Engineer: The target is a Gram-negative pili assembly chaperone from Prochlorococcaceae.

Target sequence: MKDLVTTSDTVIGSLCREVDGIRHRCRSLLEAMAKCNDESLSCRLKREFQQLSNRRIVLLETAKDMQSKGIEDKLSIAFLIEISSRPLAL

Starting nanobody, numbered sequentially along the chain: QVQLQESGGGLVQAGGSLRLSCAASGSISSLSVMGWYRQAPGKEREFVAAIESSGITDYADSVKGRFTISRDNAKNTVYLQMNSLKPEDTAVYYCAVSTRRGGIRKYWGQGTQVTVSS

Modelled complex:
């Protein structure tokens, strides 16, 4: 059996990549905040972290809404929910 | 690449039981969803059951209470215990895995025939 990608899997794939990007950026922000001595920069880093954390929650809520409508492939949407549910903590 | 090897299909009388297995080999991330779909002749492929790496499960309404999905994470193997089988369960059953690979990638097995006689 060869790999198959449907139209709905393409949308879910894009959302999975966005979640991955959020997690990567949040990791970098935590590292930068740990090294930061400048209050103004620290405030901006914390604000970006909060914005990304909120965005992850929106993506999780979106994924759960997609799941409830039953349109998307069950395995693919379950995967999106699983990766979106993990906290951003170290 | 991920390769899926299914087993456990066959012929069974209505009311009987079968246990399907699917072993995944190759590179699978620690976060993956494994599951089963089925396709009867002349019908569209339909979802049967899924299990997350955390153990959270989901089932199609038509099989709830009769089928149980489980997995062994150490062996990358998913199982489908099918009880109280009905002729309507007759189909080719496909193992599937969704895993992380530049977003998401889904892999399919070759299928195993399940035939339930009345």
């Amino acid at each position: 059996m060869k790999d198959l990608v449907t139209t709905s899997d393409t949308v879910i794939g894009s959302l999975c990549r966005e979640v991955d990007g959020i997690r990567h950026r949040c990791r970098s922000l935590l590292e930068a905040m740990a090294k930061c001595n400048d209050e103004s920069l620290s405030c901006r880093l914390k604000r970006e972290f909060q914005q990304l954390s909120n965005r992850r929650i929106v993506l999780l809520e979106t994924a759960k809404d997609m799941q409830s409508k039953g349109i998307e492939d069950k395995l693919s949407i379950a995967f999106l929910i699983e990766i979106s549910s993990r906290p951003l903590a170290l | 690449q991920v390769q899926l090897q299914e087993s456990g299909g066959g012929l069974v009388q209505a009311g009987g039981s079968l246990r399907l297995s699917c072993a995944a080999s190759g590179s699978i991330s620690s976060l993956s969803v494994m599951g089963w779909y089925r396709q009867a002749p002349g019908k569209e492929r339909e979802f049967v059951a899924a299990i997350e790496s955390s153990g959270i499960t989901d089932y199609a309404d038509s099989v709830k209470g009769r089928f149980t999905i489980s997995r062994d994470n150490a062996k990358n193997t998913v199982y489908l215990q099918m009880n109280s089988l009905k002729p309507e369960d007759t189909a080719v059953y496909y193992c599937a895995v969704s895993t992380r690979r530049g977003g998401i990638r889904k892999y399919w097995g070759q299928g195993t025939q399940v035939t339930v006689s009345s």

Analyst: Every structure here, and every gain, loss or tie, is a computational estimate rather than a measurement.

Engineer: What does I104M in the binder's CDR3 do?

Analyst: Predicted affinity rises, and this variant becomes the template. Methionine lies against the same target residues as isoleucine: Ile12, Cys16, Ser76 and Phe79. Its flexible, unbranched chain may fit this largely nonpolar patch more comfortably. Binder Lys106 also gains a hydrogen bond to target Ser76.

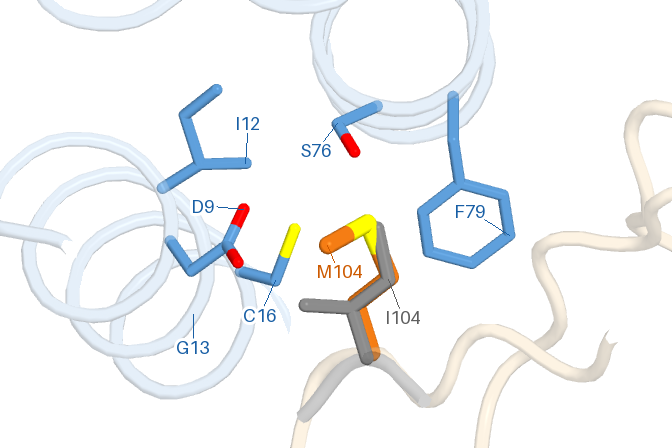
I104M near target Ile12, Cys16, Ser76 and Phe79, with the old side chain gray, the new one orange and target residues blue. Here and below, any dashes link polar atoms that lie close in one sampled model; the text counts only contacts that most of the models share.

Engineer: And S98L, also in CDR3?

Analyst: Predicted affinity is essentially unchanged, so the template stays. Leucine keeps serine's contacts with target Leu75 and Phe79 and adds Ser76. Binder Lys106 loses touch with Leu75 while Phe47 and Ala50 reach it, so the changes may roughly cancel.

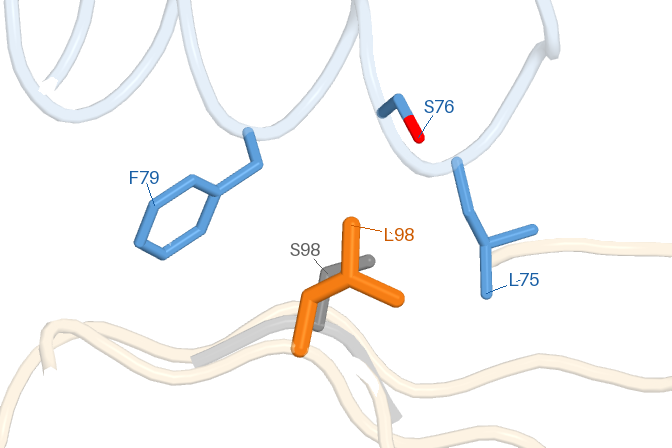
S98L beside target Leu75, Ser76 and Phe79.

Engineer: What about S32D+E52R+S98L+M104I, spanning all three CDRs?

Analyst: It is predicted to bind far worse, with no reliable binding arrangement. The mutations remove the binder's Met104 and change two charges near target Glu82, but their effects can't be separated.

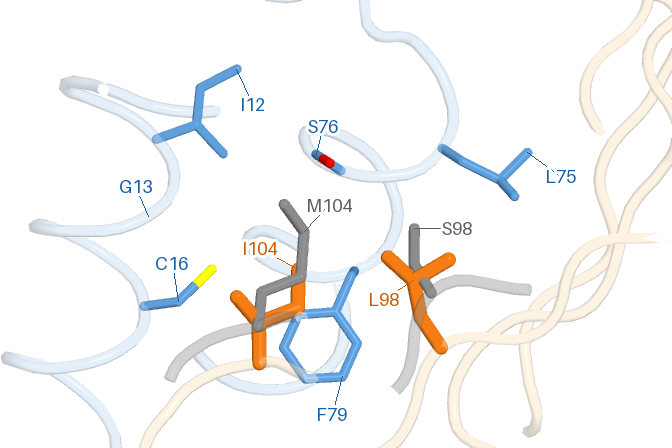
M104I and S98L with target Ile12, Cys16, Leu75 and Phe79.

Engineer: How does K106E in CDR3 fare?

Analyst: Predicted affinity falls sharply, and the nanobody can't be placed with confidence. Its lysine forms a salt bridge with target Asp73 and a hydrogen bond to Ser76. Glutamate probably turns the attraction to Asp73 into repulsion.

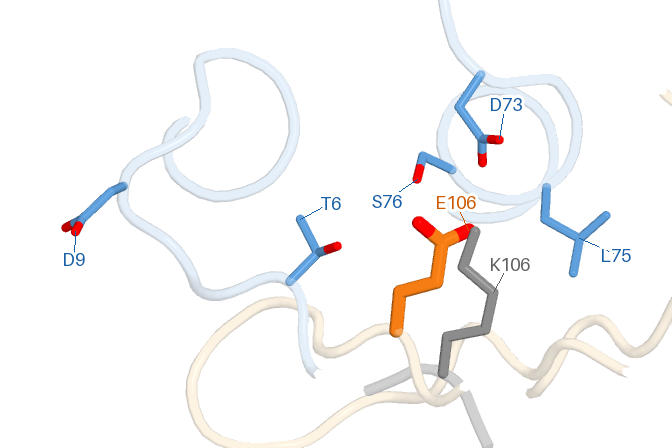
K106E near target Asp9, Asp73 and Ser76.

Engineer: Suppose we make G103Y in the same loop?

Analyst: That is expected to hurt. Glycine only skims the target around Cys16, Arg17 and Asp20, and tyrosine finds no lasting contact. Binder Met104 also loses target Ser76, so the loop may need glycine's small size or flexibility.

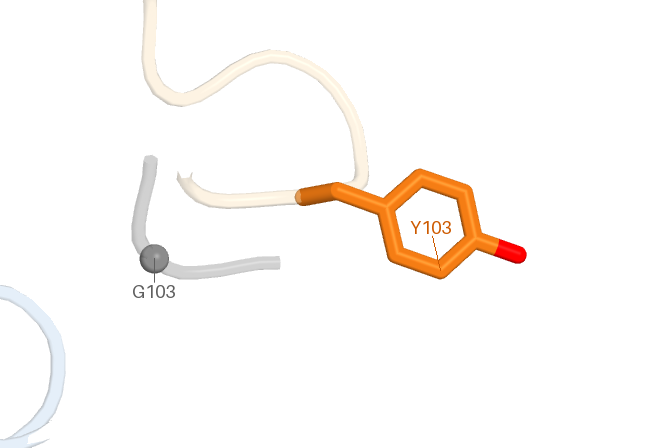
G103Y, with the old binder overlaid on the new pose and no target residue near enough to draw.

Engineer: What comes of G35Y+T99K, in CDR1 and CDR3?

Analyst: The predicted effect is strongly negative, leaving the pose uncertain. Binder Gly35 and Thr99 lie just within reach of target Leu75 and Phe79, respectively. Larger side chains might crowd the interface, though either mutation could be responsible.

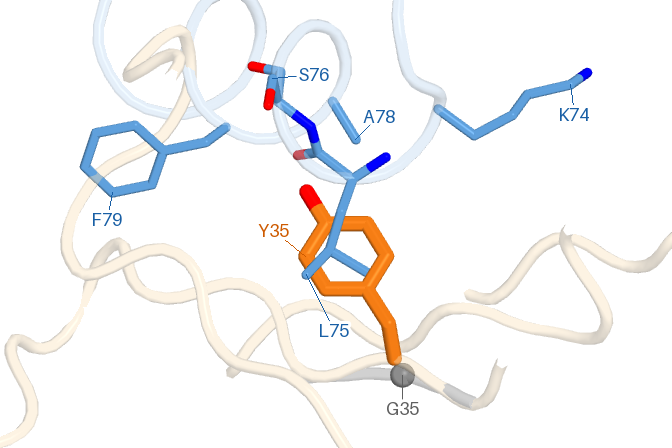
G35Y overlaid on the earlier pose, near target Leu75, Ala78 and Phe79.

Engineer: And G35S+A50T+T99S+R100S?

Analyst: This variant is predicted to bind much worse, again without a dependable pose. It adds polar groups near target Leu75 and removes binder Arg100, which pairs with target Asp20 and rests against Phe79 and Ile83. Either change could be costly.

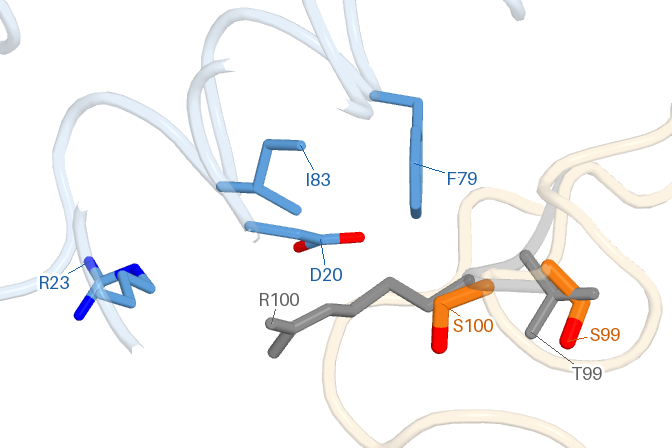
R100S and T99S overlaid on the earlier pose, with target Asp20, Phe79 and Ile83.

Engineer: What does A50V do in CDR2?

Analyst: It is expected to help, and we carry it forward. Alanine only grazes target Leu75, whereas valine sits against it, plausibly filling a small nonpolar gap.

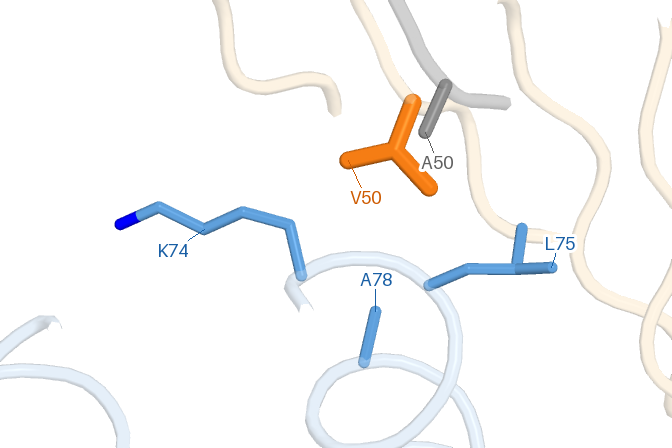
A50V beside target Lys74, Leu75 and Ala78.

Engineer: How about V50A+E52R+S98L+G102R?

Analyst: Predicted affinity rises, giving a new template. In CDR2, Glu52 faces the like charge of target Glu82; arginine forms a salt bridge with it and contacts Ala78. Binder Ser53 and Ser54 gain backbone hydrogen bonds to Glu82. Binder Leu98 adds target Ser76, Ala50 still reaches Leu75, and Arg102 only brushes Arg17 and Asp20. Relieving the repulsion is a plausible reason, but no mutation is isolated.

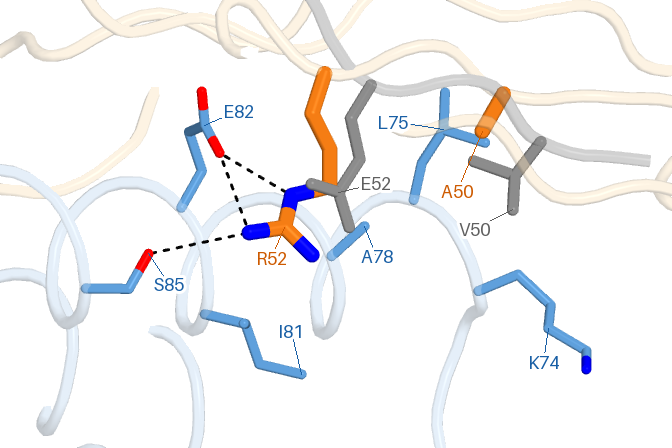
E52R and V50A with target Leu75, Ala78 and Glu82.

Engineer: What happens with R52Y?

Analyst: The variant is predicted to bind far worse. Tyrosine still touches target Ala78 and Glu82 but can't form the salt bridge, and binder Ser53 and Ser54 each lose a hydrogen bond to Glu82. Arginine seems to support that whole polar network.

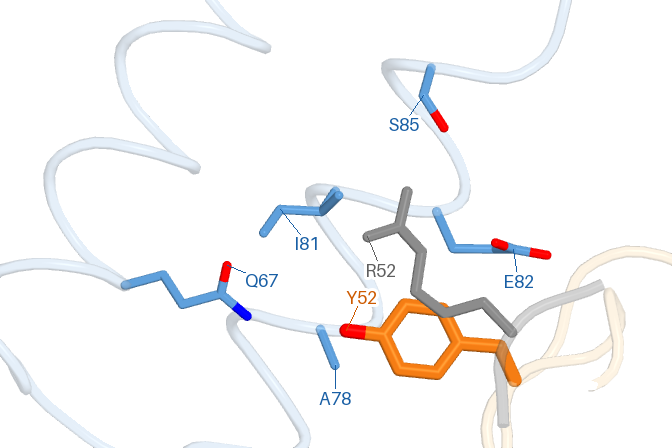
R52Y near target Ala78, Ile81 and Glu82.

Engineer: And S54G+A96L+L98M+T99P?

Analyst: Predicted affinity falls steeply, and no trustworthy pose emerges. The binder gives up the Ser54 hydroxyl at target Glu82, adds bulk near Leu75 and takes on a proline that could distort CDR3. The cause remains unresolved.

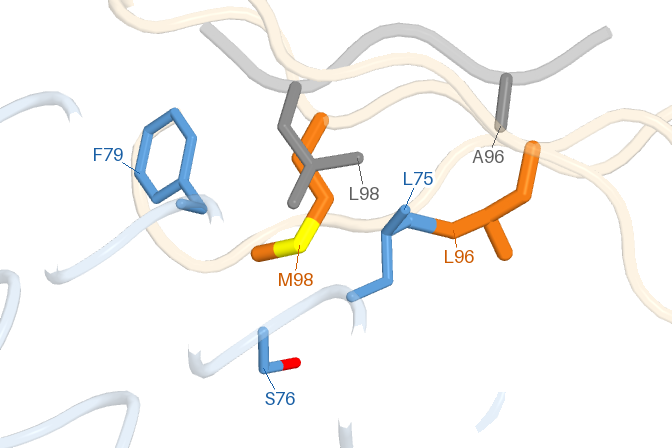
L98M and A96L with target Leu75, Ser76 and Phe79.

Engineer: What is the effect of S53D+L98I?

Analyst: The predicted effect is heavily negative. Binder Ile98 keeps leucine's partners, but Asp53 replaces serine's hydrogen bonds to target Glu82 with a like charge. Binder Leu31 also loses target Ile83 and Arg86. Repulsion is the likelier explanation, though isoleucine may contribute.

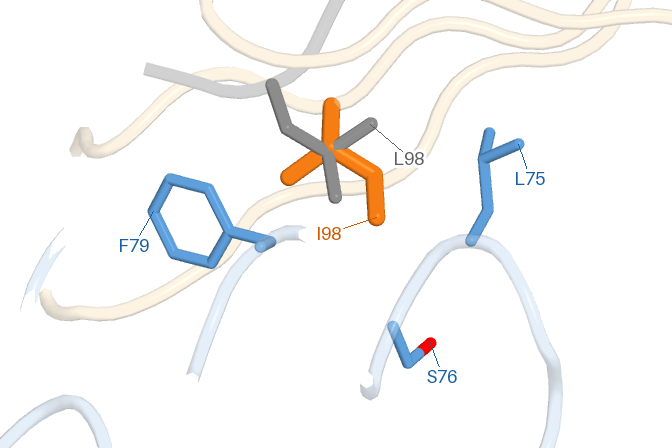
L98I beside target Leu75, Ser76 and Phe79.

Engineer: How does G35S+S53G+S54D+L98Y compare?

Analyst: It is expected to hurt badly, and the binding position is unclear. The binder loses both serine hydroxyls that bond to target Glu82, gains an acid there and puts a large ring by Leu75. None can be singled out.

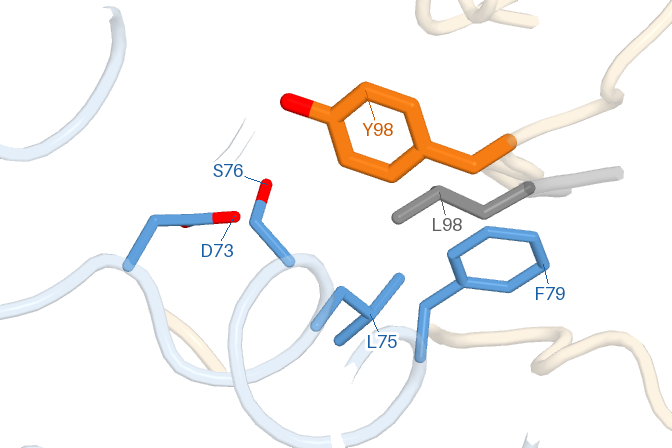
L98Y overlaid on the earlier pose, with target Asp73, Leu75 and Phe79.

Engineer: What about M104I alone on this template?

Analyst: Predicted affinity falls a long way. Isoleucine keeps target Cys16 and Phe79 but loses Ile12 and Ser76, and binder Arg52 loses its salt bridge to Glu82. As in the first variant, methionine appears to suit this patch better than a shorter, branched chain.

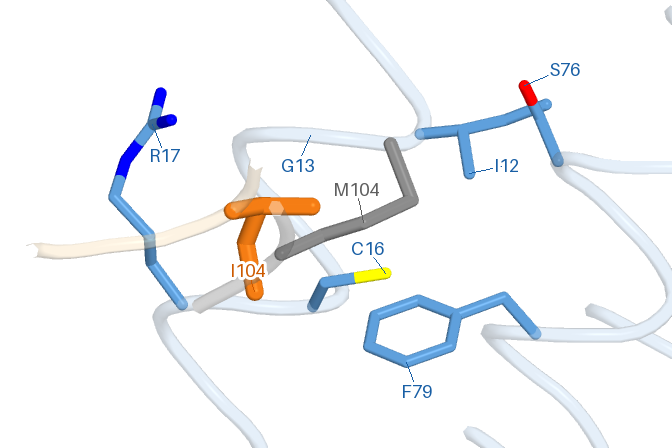
M104I among target Ile12, Cys16, Ser76 and Phe79.

Engineer: And R100Y in CDR3?

Analyst: It is predicted to bind much worse. Tyrosine trades the salt bridge with target Asp20 for a hydrogen bond and keeps Phe79 but loses Ile83. Binder Arg52 also loses target Ala78 and its Glu82 salt bridge. Perhaps the rigid ring seats poorly and disturbs the wider interface.

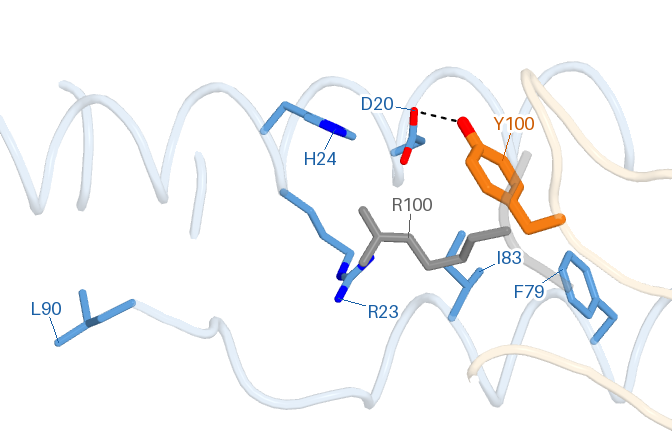
R100Y near target Asp20, Arg23, Phe79 and Ile83.

Engineer: What do we get from A50G+R100L?

Analyst: The predicted effect is positive, and this becomes the template. Binder Leu100 lies against target Asp20, Phe79 and Ile83, without arginine's like charge near Arg23. Binder Arg102 gains a backbone hydrogen bond to Asp20. Gly50 has little contact with target Leu75, but binder Val33 now reaches it.

Three salt bridges disappear: binder Arg100 to target Asp20, Arg52 to Glu82 and Asp58 to Lys74. Better nonpolar fit may outweigh them, although the credit belongs to the pair of mutations.

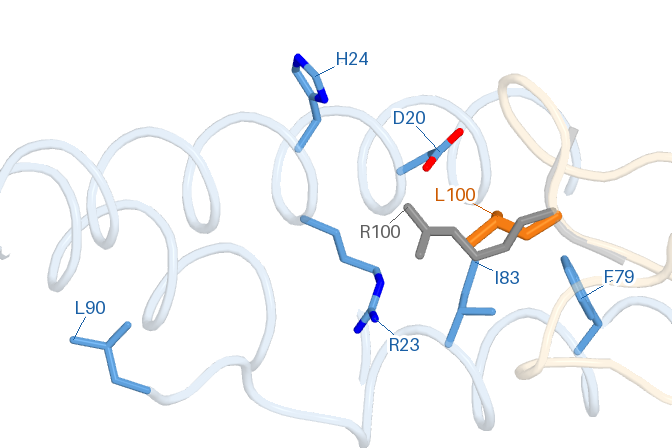
R100L with target Asp20, Arg23, Phe79 and Ile83.

Engineer: And R52M+G103I?

Analyst: Predicted affinity falls sharply, and the pose shifts. Binder Met52 keeps target Ala78 and Glu82, but Ser53 loses its backbone hydrogen bond to Glu82. Ile103 touches target Ser8 instead, and the backbone bonds from binder positions 102 and 103 to Asp20 vanish. Both positions have already suffered from single substitutions, so both may contribute.

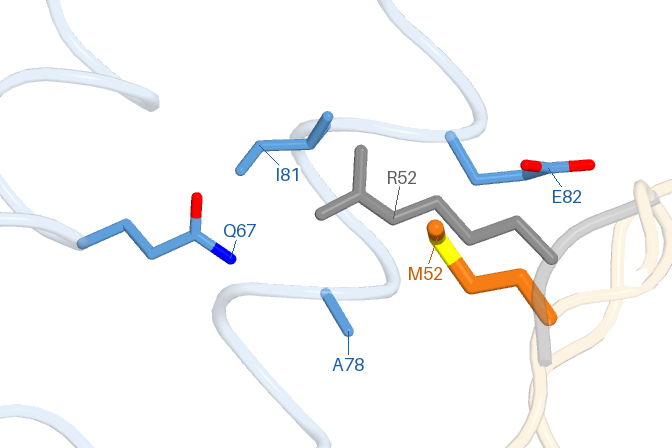
R52M near target Ala78, Ile81 and Glu82.

Engineer: Which design comes out best overall?

Analyst: The A50G+R100L variant, which carries A50G+E52R+S98L+R100L+G102R+I104M relative to the start. It is predicted to bind far better than the starting nanobody, with a confidently modelled interface.

Final sequence: QVQLQESGGGLVQAGGSLRLSCAASGSISSLSVMGWYRQAPGKEREFVAGIRSSGITDYADSVKGRFTISRDNAKNTVYLQMNSLKPEDTAVYYCAVLTLRRGMRKYWGQGTQVTVSS

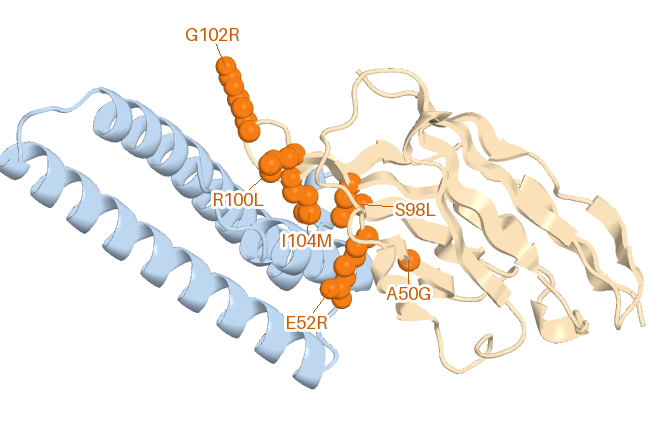
The final complex, with the target pale blue, the binder pale orange and side chains that differ from the start as orange spheres.

Engineer: What does this target want from a binder?

Analyst: The predictions favor nonpolar side chains over target Leu75, Phe79 and Ile83, supplied by binder Leu31, Val33, Phe47, Leu98 and Leu100. Methionine is preferred to isoleucine at binder position 104, against target Cys16, Ser76 and Phe79.

Around that patch, they favor complementary partners for the target's acids. Binder Lys106 pairs with Asp9 and Asp73, and Tyr37 hydrogen-bonds to Asp73. Binder Ser53 and Ser54 bond to Glu82 with Arg52 alongside, while the backbone of Arg102 and Gly103 meets Asp20. Individual salt bridges can be given up, as the final design shows.

They argue against acidic side chains facing target Asp73 or Glu82, tyrosine at binder positions 52 or 100, and bulky replacements for Gly103.